Student: The target is the proposed lipoate regulatory protein YbeD from Sandaracinus amylolyticus.

Target sequence: MIRAGARYDHLMSNARPTLTYPLEWEYRVIGADEADLRSAIVTVMGSRAHSVAEPRRSREGRWISLHVVLIVHTEQERDDLHRELVAHPAVRLVM

Starting nanobody: DVQLQASGGGSVQAGGSLRLSCVASQNIFSKYLVGWYRQVPGSQRERVALISDGGTVYAGSVEGRFTISRDNAKNSIYLQMNNLKPEDSAVYYCRAANYGDYWGQGTQVTVSS

Computed backbone of the complex, before any changes:
Amino acid sequence: MIRAGARYDHLMSNARPTLTYPLEWEYRVIGADEADLRSAIVTVMGSRAHSVAEPRRSREGRWISLHVVLIVHTEQERDDLHRELVAHPAVRLVM
Amino acid sequence: DVQLQASGGGSVQAGGSLRLSCVASQNIFSKYLVGWYRQVPGSQRERVALISDGGTVYAGSVEGRFTISRDNAKNSIYLQMNNLKPEDSAVYYCRAANYGDYWGQGTQVTVSS
Repeated sequence: MIRAGARYDHLMSNARPTLTYPLEWEYRVIGADEADLRSAIVTVMGSRAHSVAEPRRSREGRWISLHVVLIVHTEQERDDLHRELVAHPAVRLVM
Repeated sequence: DVQLQASGGGSVQAGGSLRLSCVASQNIFSKYLVGWYRQVPGSQRERVALISDGGTVYAGSVEGRFTISRDNAKNSIYLQMNNLKPEDSAVYYCRAANYGDYWGQGTQVTVSS
């Protein structure tokens, strides 16, 4: 099993760390339709090299999570990508 | 289908250097998240270094001692490992990932005190 890099939800907690860029960053992109989520990720990431892990399903099977990993150069880039993912119609939630 | 071949491992005394190489069967390093991982038996693989057009990332334990680089024309990445320590002993794997996840077969690095 591979250790993932920093995740967005860790920055939203009370124990927020100081981050040095560039860094490996993971988005958990959640929605109802795997193909639509994959298309959203491709659109938002553009030419940026990234990986997408095997999908995970919620306990009730209603939601799918895709884990997207890339190297982000700055906090602004990290936040912009988060915002673009959240704004995509196929995306229910980004963690 | 991507094939990765890692090489350059070996035995070295503490303080020594080694250079690992990884050659891909096709030109994927410019579009993939690529890097080096290592594994000690009984443990999970851990990230050592990553490289993309977005920059490079290192594990804290190797920063300042290891340097990742790539030569896209040769479909290759490298890991220059300086000031090696016994705790760096592991099997080192190269990885290239996008929507697929491709791993080399590994190359053993052994650092004796």

Tutor: Every structure and binding effect here comes from computed models of the complex, not from measurement.

Student: Numbering each chain sequentially, what does changing the binder's Ser52 to Phe in CDR2 do?

Tutor: Ser52 grazes the target's Ala49 and Ile71. The design is a much poorer predicted binder, with no reliable placement on the target. There is probably too little room for a ring.

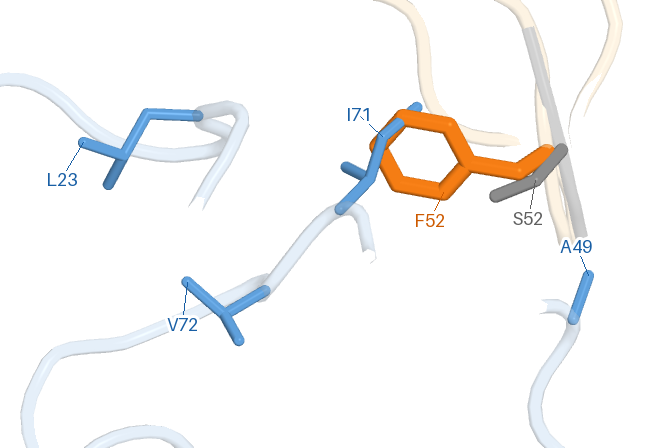
Ser52 to Phe overlaid on the parent pose, with the old side chain gray, the new one orange, and target residues, including Ala49 and Ile71, blue. Throughout, dashed lines are the polar contacts of just the one model drawn; the text goes by what most predictions agree on, which may be fewer bonds.

Student: And Leu33 to Phe, in CDR1?

Tutor: Leu33 rests against Val69 and Ile71 on a target strand. The change is expected to hurt badly. No convincing complex forms, perhaps because this hydrophobic patch cannot accommodate a rigid ring.

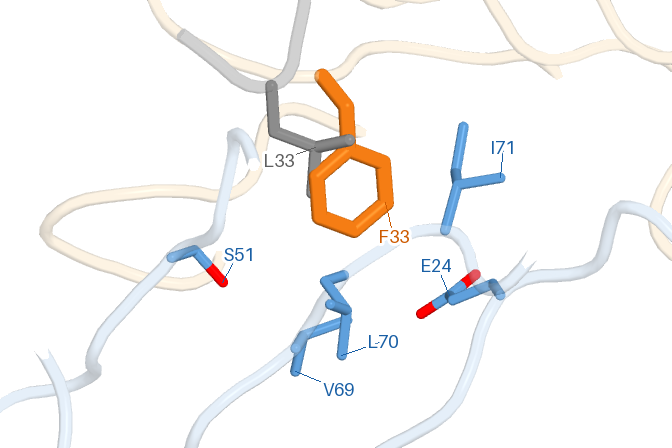
Leu33 to Phe, near target Val69 and Ile71.

Student: What about Tyr99 to Lys, in CDR3?

Tutor: Tyr99 lies against the target's Val42, His50 and Val52, and hydrogen-bonds to His50. Lysine is predicted to weaken binding greatly, leaving the docking uncertain. A flexible, charged chain is presumably a poor substitute for the flat ring.

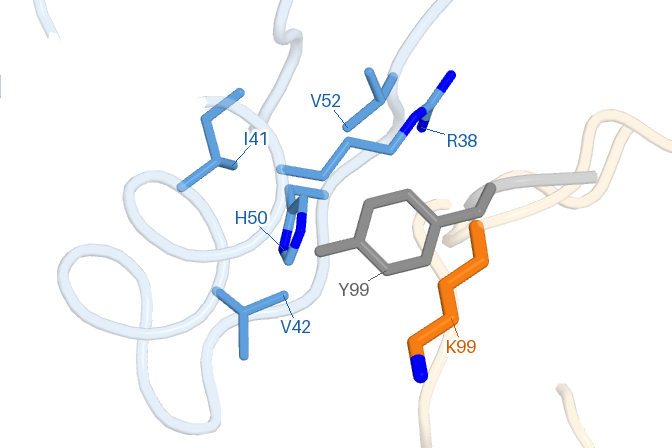
Tyr99 to Lys, near target Val42, His50 and Val52.

Student: Gly54 to Asn together with Asn98 to Ser?

Tutor: Both original residues form hydrogen bonds through their backbones, Gly54 in CDR2 to target His73 and Asn98 in CDR3 to the backbone of target Val52. The modelled interface deteriorates sharply, with no dependable arrangement. Either change might disturb a loop's shape.

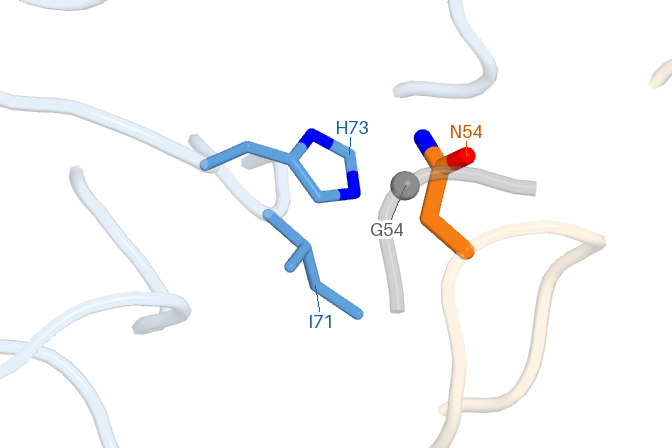
Gly54 to Asn, near target Ile71 and His73.

Student: How does Gly55 to Asn fare?

Tutor: Gly55, in CDR2, only brushes the target's Ile71 and His73. This is a far poorer predicted binder, with no clear binding mode. Asparagine may be too large or polar here.

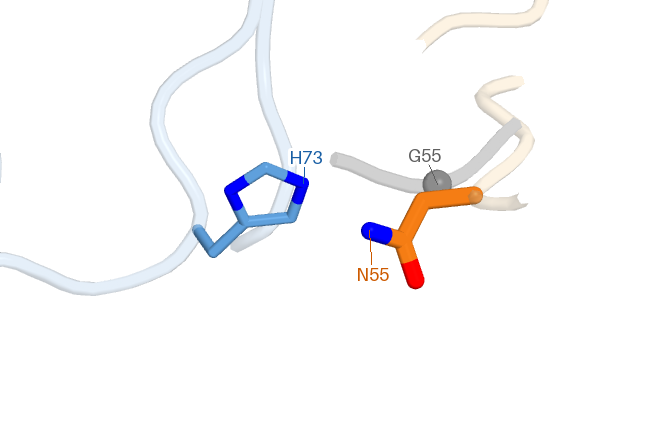
Gly55 to Asn, beside target His73.

Student: And Gly54 to Asp with Tyr99 to Gly?

Tutor: Gly54 bonds to target His73, while Tyr99 covers the patch around target His50. The pair is expected to hurt severely, and the binder's placement becomes unreliable. Losing the ring is a plausible cause, though the aspartate may contribute.

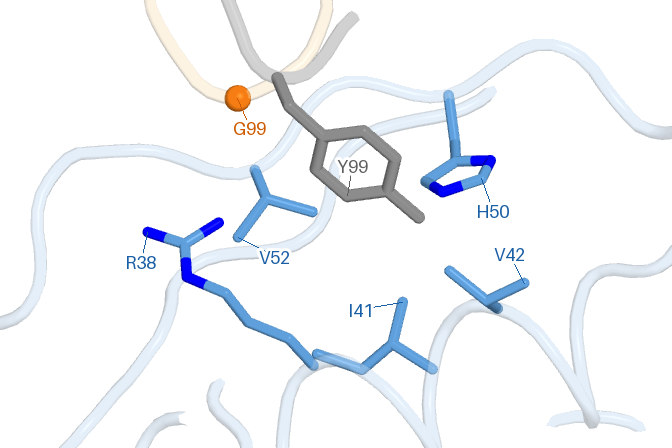
Tyr99 to Gly, near target Val42, His50 and Val52.

Student: What does Tyr99 to Arg do?

Tutor: It replaces the ring lying on target Val42, His50 and Val52, and is predicted to weaken binding drastically. No trustworthy complex emerges, suggesting that arginine's flat but charged tip cannot stand in for tyrosine.

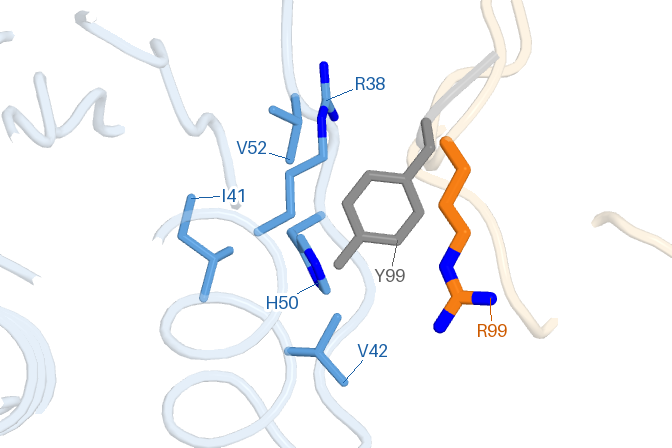
Tyr99 to Arg overlaid on the parent pose, near target Val42 and His50.

Student: What about Gly55 to Ala?

Tutor: Gly55 makes only glancing contact with target Ile71 and His73. The modelled interface improves, and this becomes the parent sequence. Ala55 now meets target Pro22, so a methyl group seems to add nonpolar contact where asparagine fits poorly.

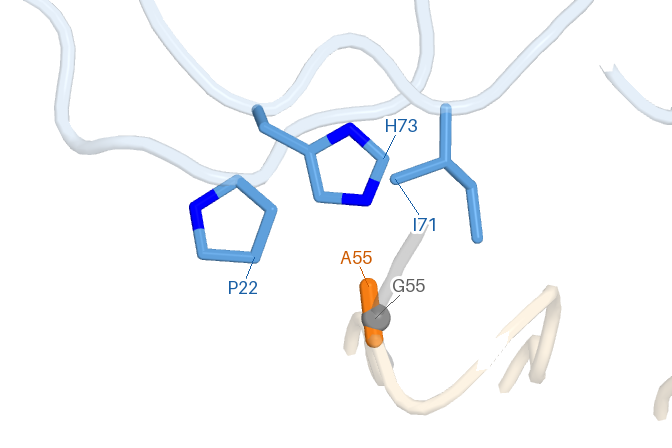
Gly55 to Ala, near target Pro22, Ile71 and His73.

Student: Leu33 to Ile together with Ile51 to Leu?

Tutor: Leu33 contacts target Val69 and Ile71, and Ile51 in CDR2 just reaches that same Ile71. The design is a much poorer predicted binder and cannot be placed reliably. Both changes preserve hydrophobicity and size, so altered branching may be responsible.

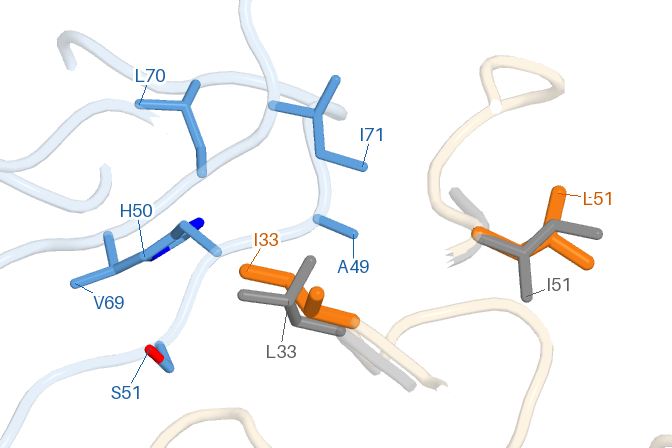
Leu33 to Ile and Ile51 to Leu, near target Val69 and Ile71.

Student: And Leu33 to Ile alone?

Tutor: Compared with leucine on target Val69 and Ile71, predicted binding is about the same, so the parent sequence stays. Ile33 touches target His50, Val69 and Leu70, apparently an even trade. That implicates Leu51, alone or in combination, in the previous result.

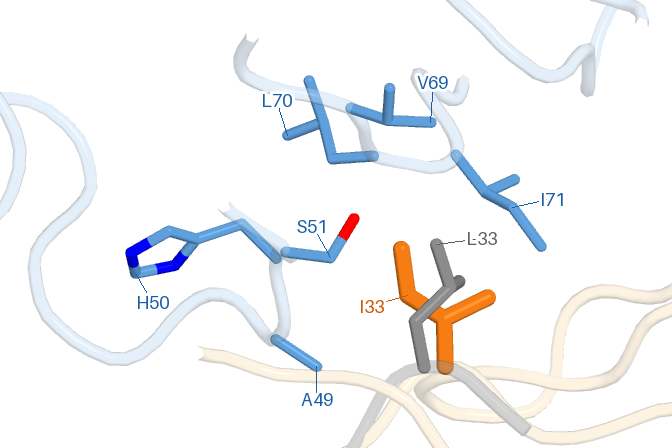
Leu33 to Ile, near target His50, Val69 and Leu70.

Student: What about Leu33 to Ile with Ser52 to Ala?

Tutor: In the parent sequence, Leu33 contacts target Val69 and Ile71, and Ser52 also leans on Ile71. This is a better predicted binder, and both changes carry forward. Ile33 again meets target His50, Val69 and Leu70, while Ala52 only skims target Ala49 and Ile71. The binder's Asp53 gains contact with Ala49 and a hydrogen bond to its backbone. Since Ile33 alone is neutral, the smaller Ala52 likely makes the difference, perhaps by letting CDR2 settle closer.

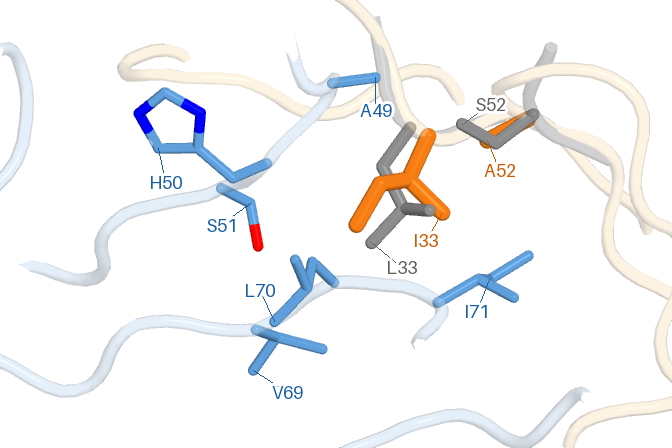
Leu33 to Ile and Ser52 to Ala, near target Ala49, Val69 and Ile71.

Student: How does Ile33 to Asp fare?

Tutor: Ile33 sits against target His50, Val69 and Leu70. The change is expected to hurt greatly, and no credible docking remains. Burying a charge on this largely nonpolar patch is probably costly.

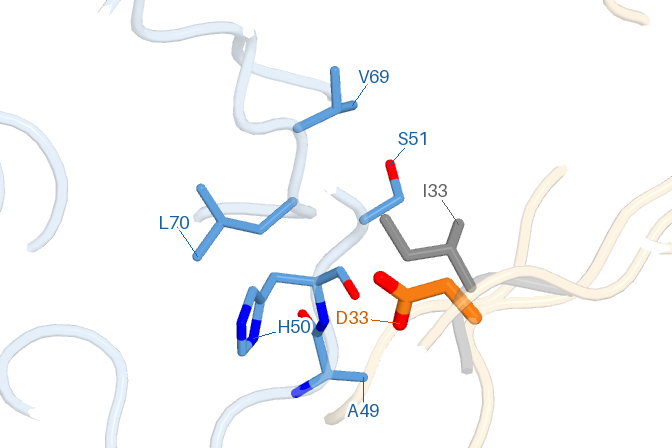
Ile33 to Asp overlaid on the parent pose, near target His50, Val69 and Leu70.

Student: Ala97 to His with Tyr99 to Met, both in CDR3?

Tutor: Ala97 lightly touches target His50 and Ser51, and Tyr99 spans target Val42, His50 and Val52. The modelled interface deteriorates markedly. His97 presses against Ser51 and hydrogen-bonds to it, but Met99 keeps only Val52. The gain apparently cannot offset the lost tyrosine contacts.

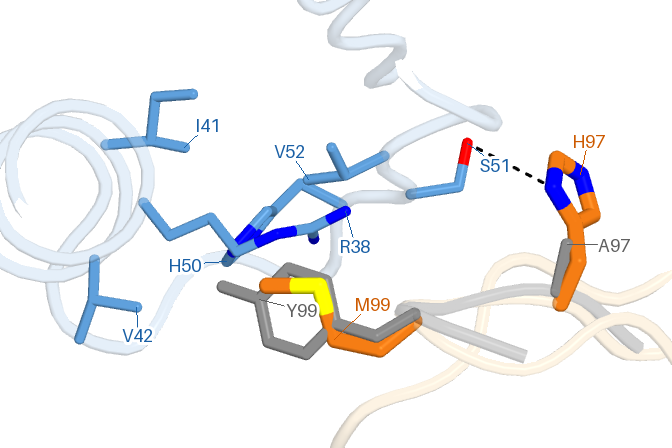
Ala97 to His and Tyr99 to Met, near target His50, Ser51 and Val52.

Student: And Ile33 to Val with Asp53 to Lys?

Tutor: Ile33 contacts target His50, Val69 and Leu70. Asp53 lies against target Arg48 and Ala49, bonding to the Ala49 backbone and, through its own backbone, to target His73. The pair is predicted to weaken binding severely, with no settled placement. Lysine might be repelled by Arg48, or valine might underfill its site.

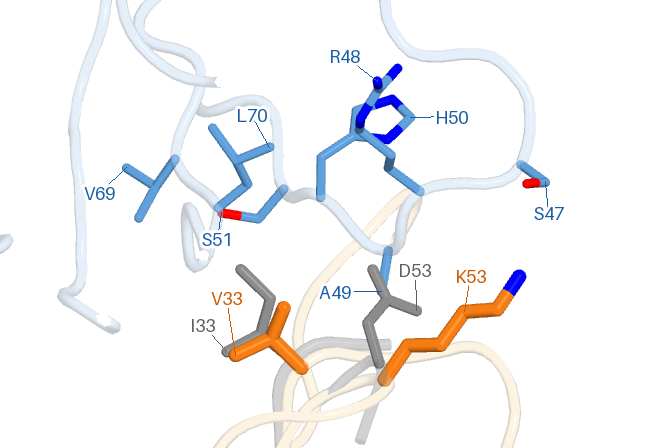
Ile33 to Val and Asp53 to Lys overlaid on the parent pose, near target Arg48 and Val69.

Student: What about Tyr32 to Ile with Asn98 to Asp?

Tutor: Tyr32, in CDR1, grazes target Ala49, and Asn98 pairs backbones with target Val52. The design is a far poorer predicted binder. Both contacts persist and the binder's Ala52 gains packing against target Ile71, so the contacts do not explain it.

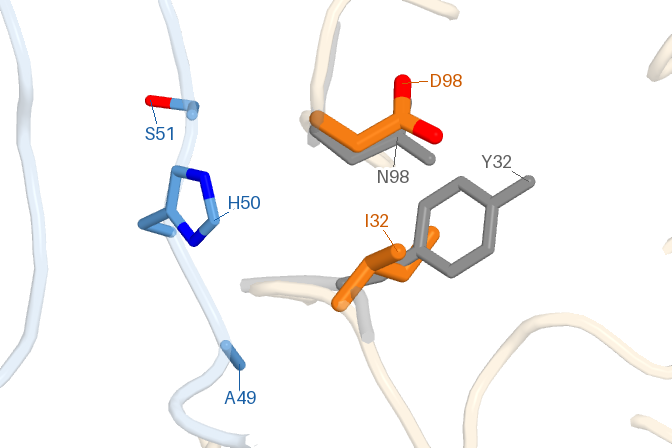
Tyr32 to Ile and Asn98 to Asp, near target Ala49, His50 and Ser51.

Student: Tyr32 to Trp with Ile51 to Gln?

Tutor: The original residues just reach target Ala49 and Ile71, respectively. The modelled interface deteriorates greatly. Those light contacts remain, but the binder's Ile33 loses target Leu70. Either position may help support the loops, though the evidence is thin.

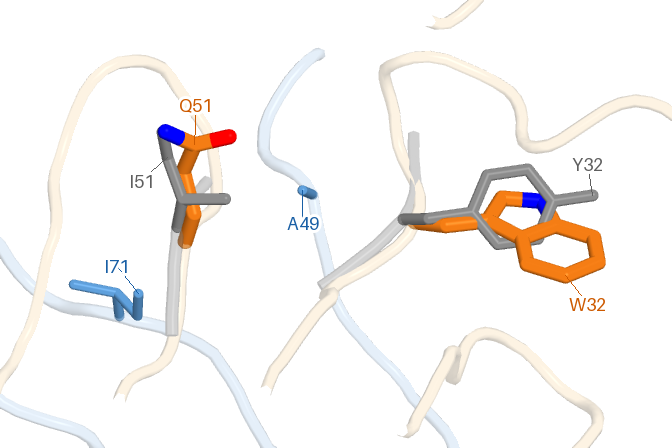
Tyr32 to Trp and Ile51 to Gln, near target Ala49 and Ile71.

Student: How about Asp53 to Ser with Tyr99 to Ser?

Tutor: Asp53 engages target Arg48, Ala49 and His73, and Tyr99 covers target Val42, His50 and Val52. The changes are expected to hurt badly. Ser53 keeps only the backbone bond to His73, and Ser99 scarcely reaches target Arg38 and Val52. Both sites lose packing, so either could be responsible.

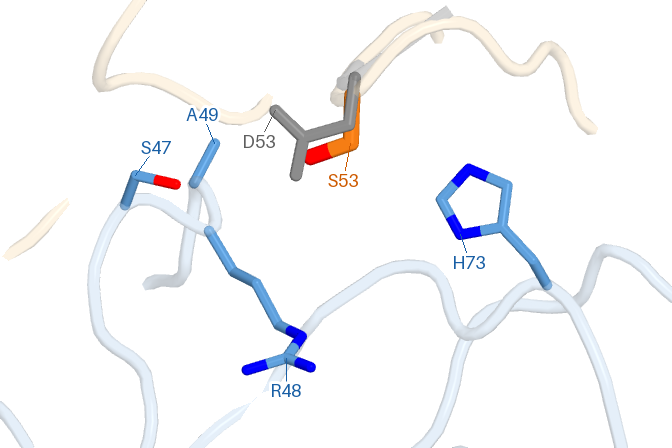
Asp53 to Ser, near target Arg48, Ala49 and His73.

Student: And Tyr32 to Pro with Asp53 to Trp?

Tutor: Tyr32 brushes target Ala49, whose backbone Asp53 bonds to beside target Arg48. This is a much poorer predicted binder, with no reliable complex. Proline could distort CDR1, or tryptophan could crowd the target loop.

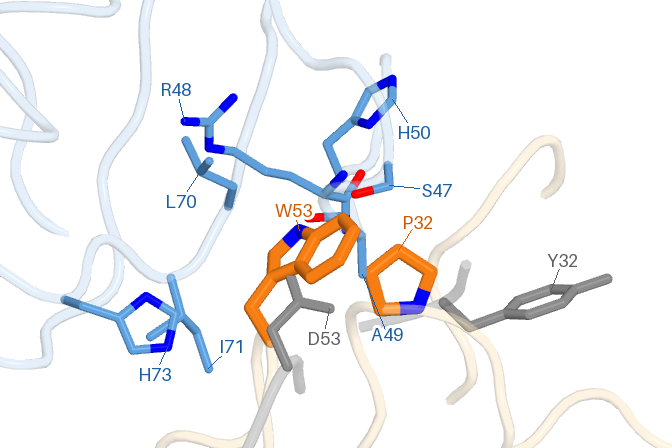
Tyr32 to Pro and Asp53 to Trp overlaid on the parent pose, near target Arg48 and Ala49.

Student: Which design is best overall?

Tutor: The one combining Leu33 to Ile, Ser52 to Ala and Gly55 to Ala. It is a far better predicted binder than the start, with a confidently modelled interface.

Its sequence: DVQLQASGGGSVQAGGSLRLSCVASQNIFSKYIVGWYRQVPGSQRERVALIADGATVYAGSVEGRFTISRDNAKNSIYLQMNNLKPEDSAVYYCRAANYGDYWGQGTQVTVSS

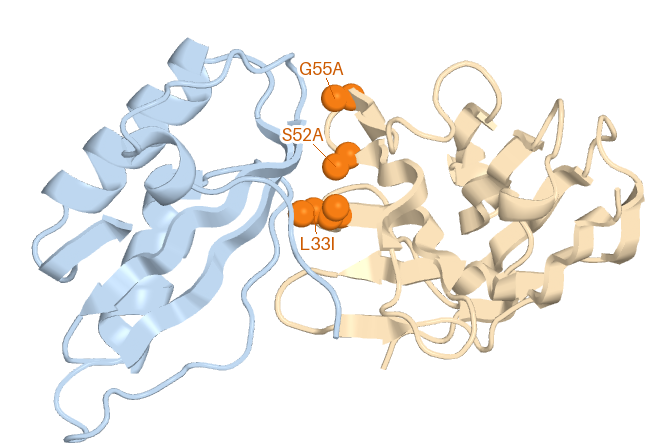
The final complex, with the target pale blue, the binder pale orange and the changed side chains as orange spheres.

Student: So what does this target want from a binder?

Tutor: The predictions favor Tyr99 over the target's Val42, His50 and Val52, leucine or isoleucine at binder position 33 against target Val69, and Asp53 beside target Arg48 and Ala49. Small side chains suit binder positions 52 and 55, with alanine the best tried at each.

The best model also keeps the backbone pairing of Asn98 with target Val52, and Val57 against target Leu23 and Ile71. In the framework, Arg47 forms a salt bridge with target Glu24, and Tyr37 and Trp103 touch target Ile2, though no change tests these.

The predictions disfavor phenylalanine at binder positions 33 and 52, aspartate at 33, asparagine at 55 and positive charge at 99. Changes at binder positions 32, 51, 53, 54, 97 and 98 appear only in unfavorable pairs, so their individual roles are less certain.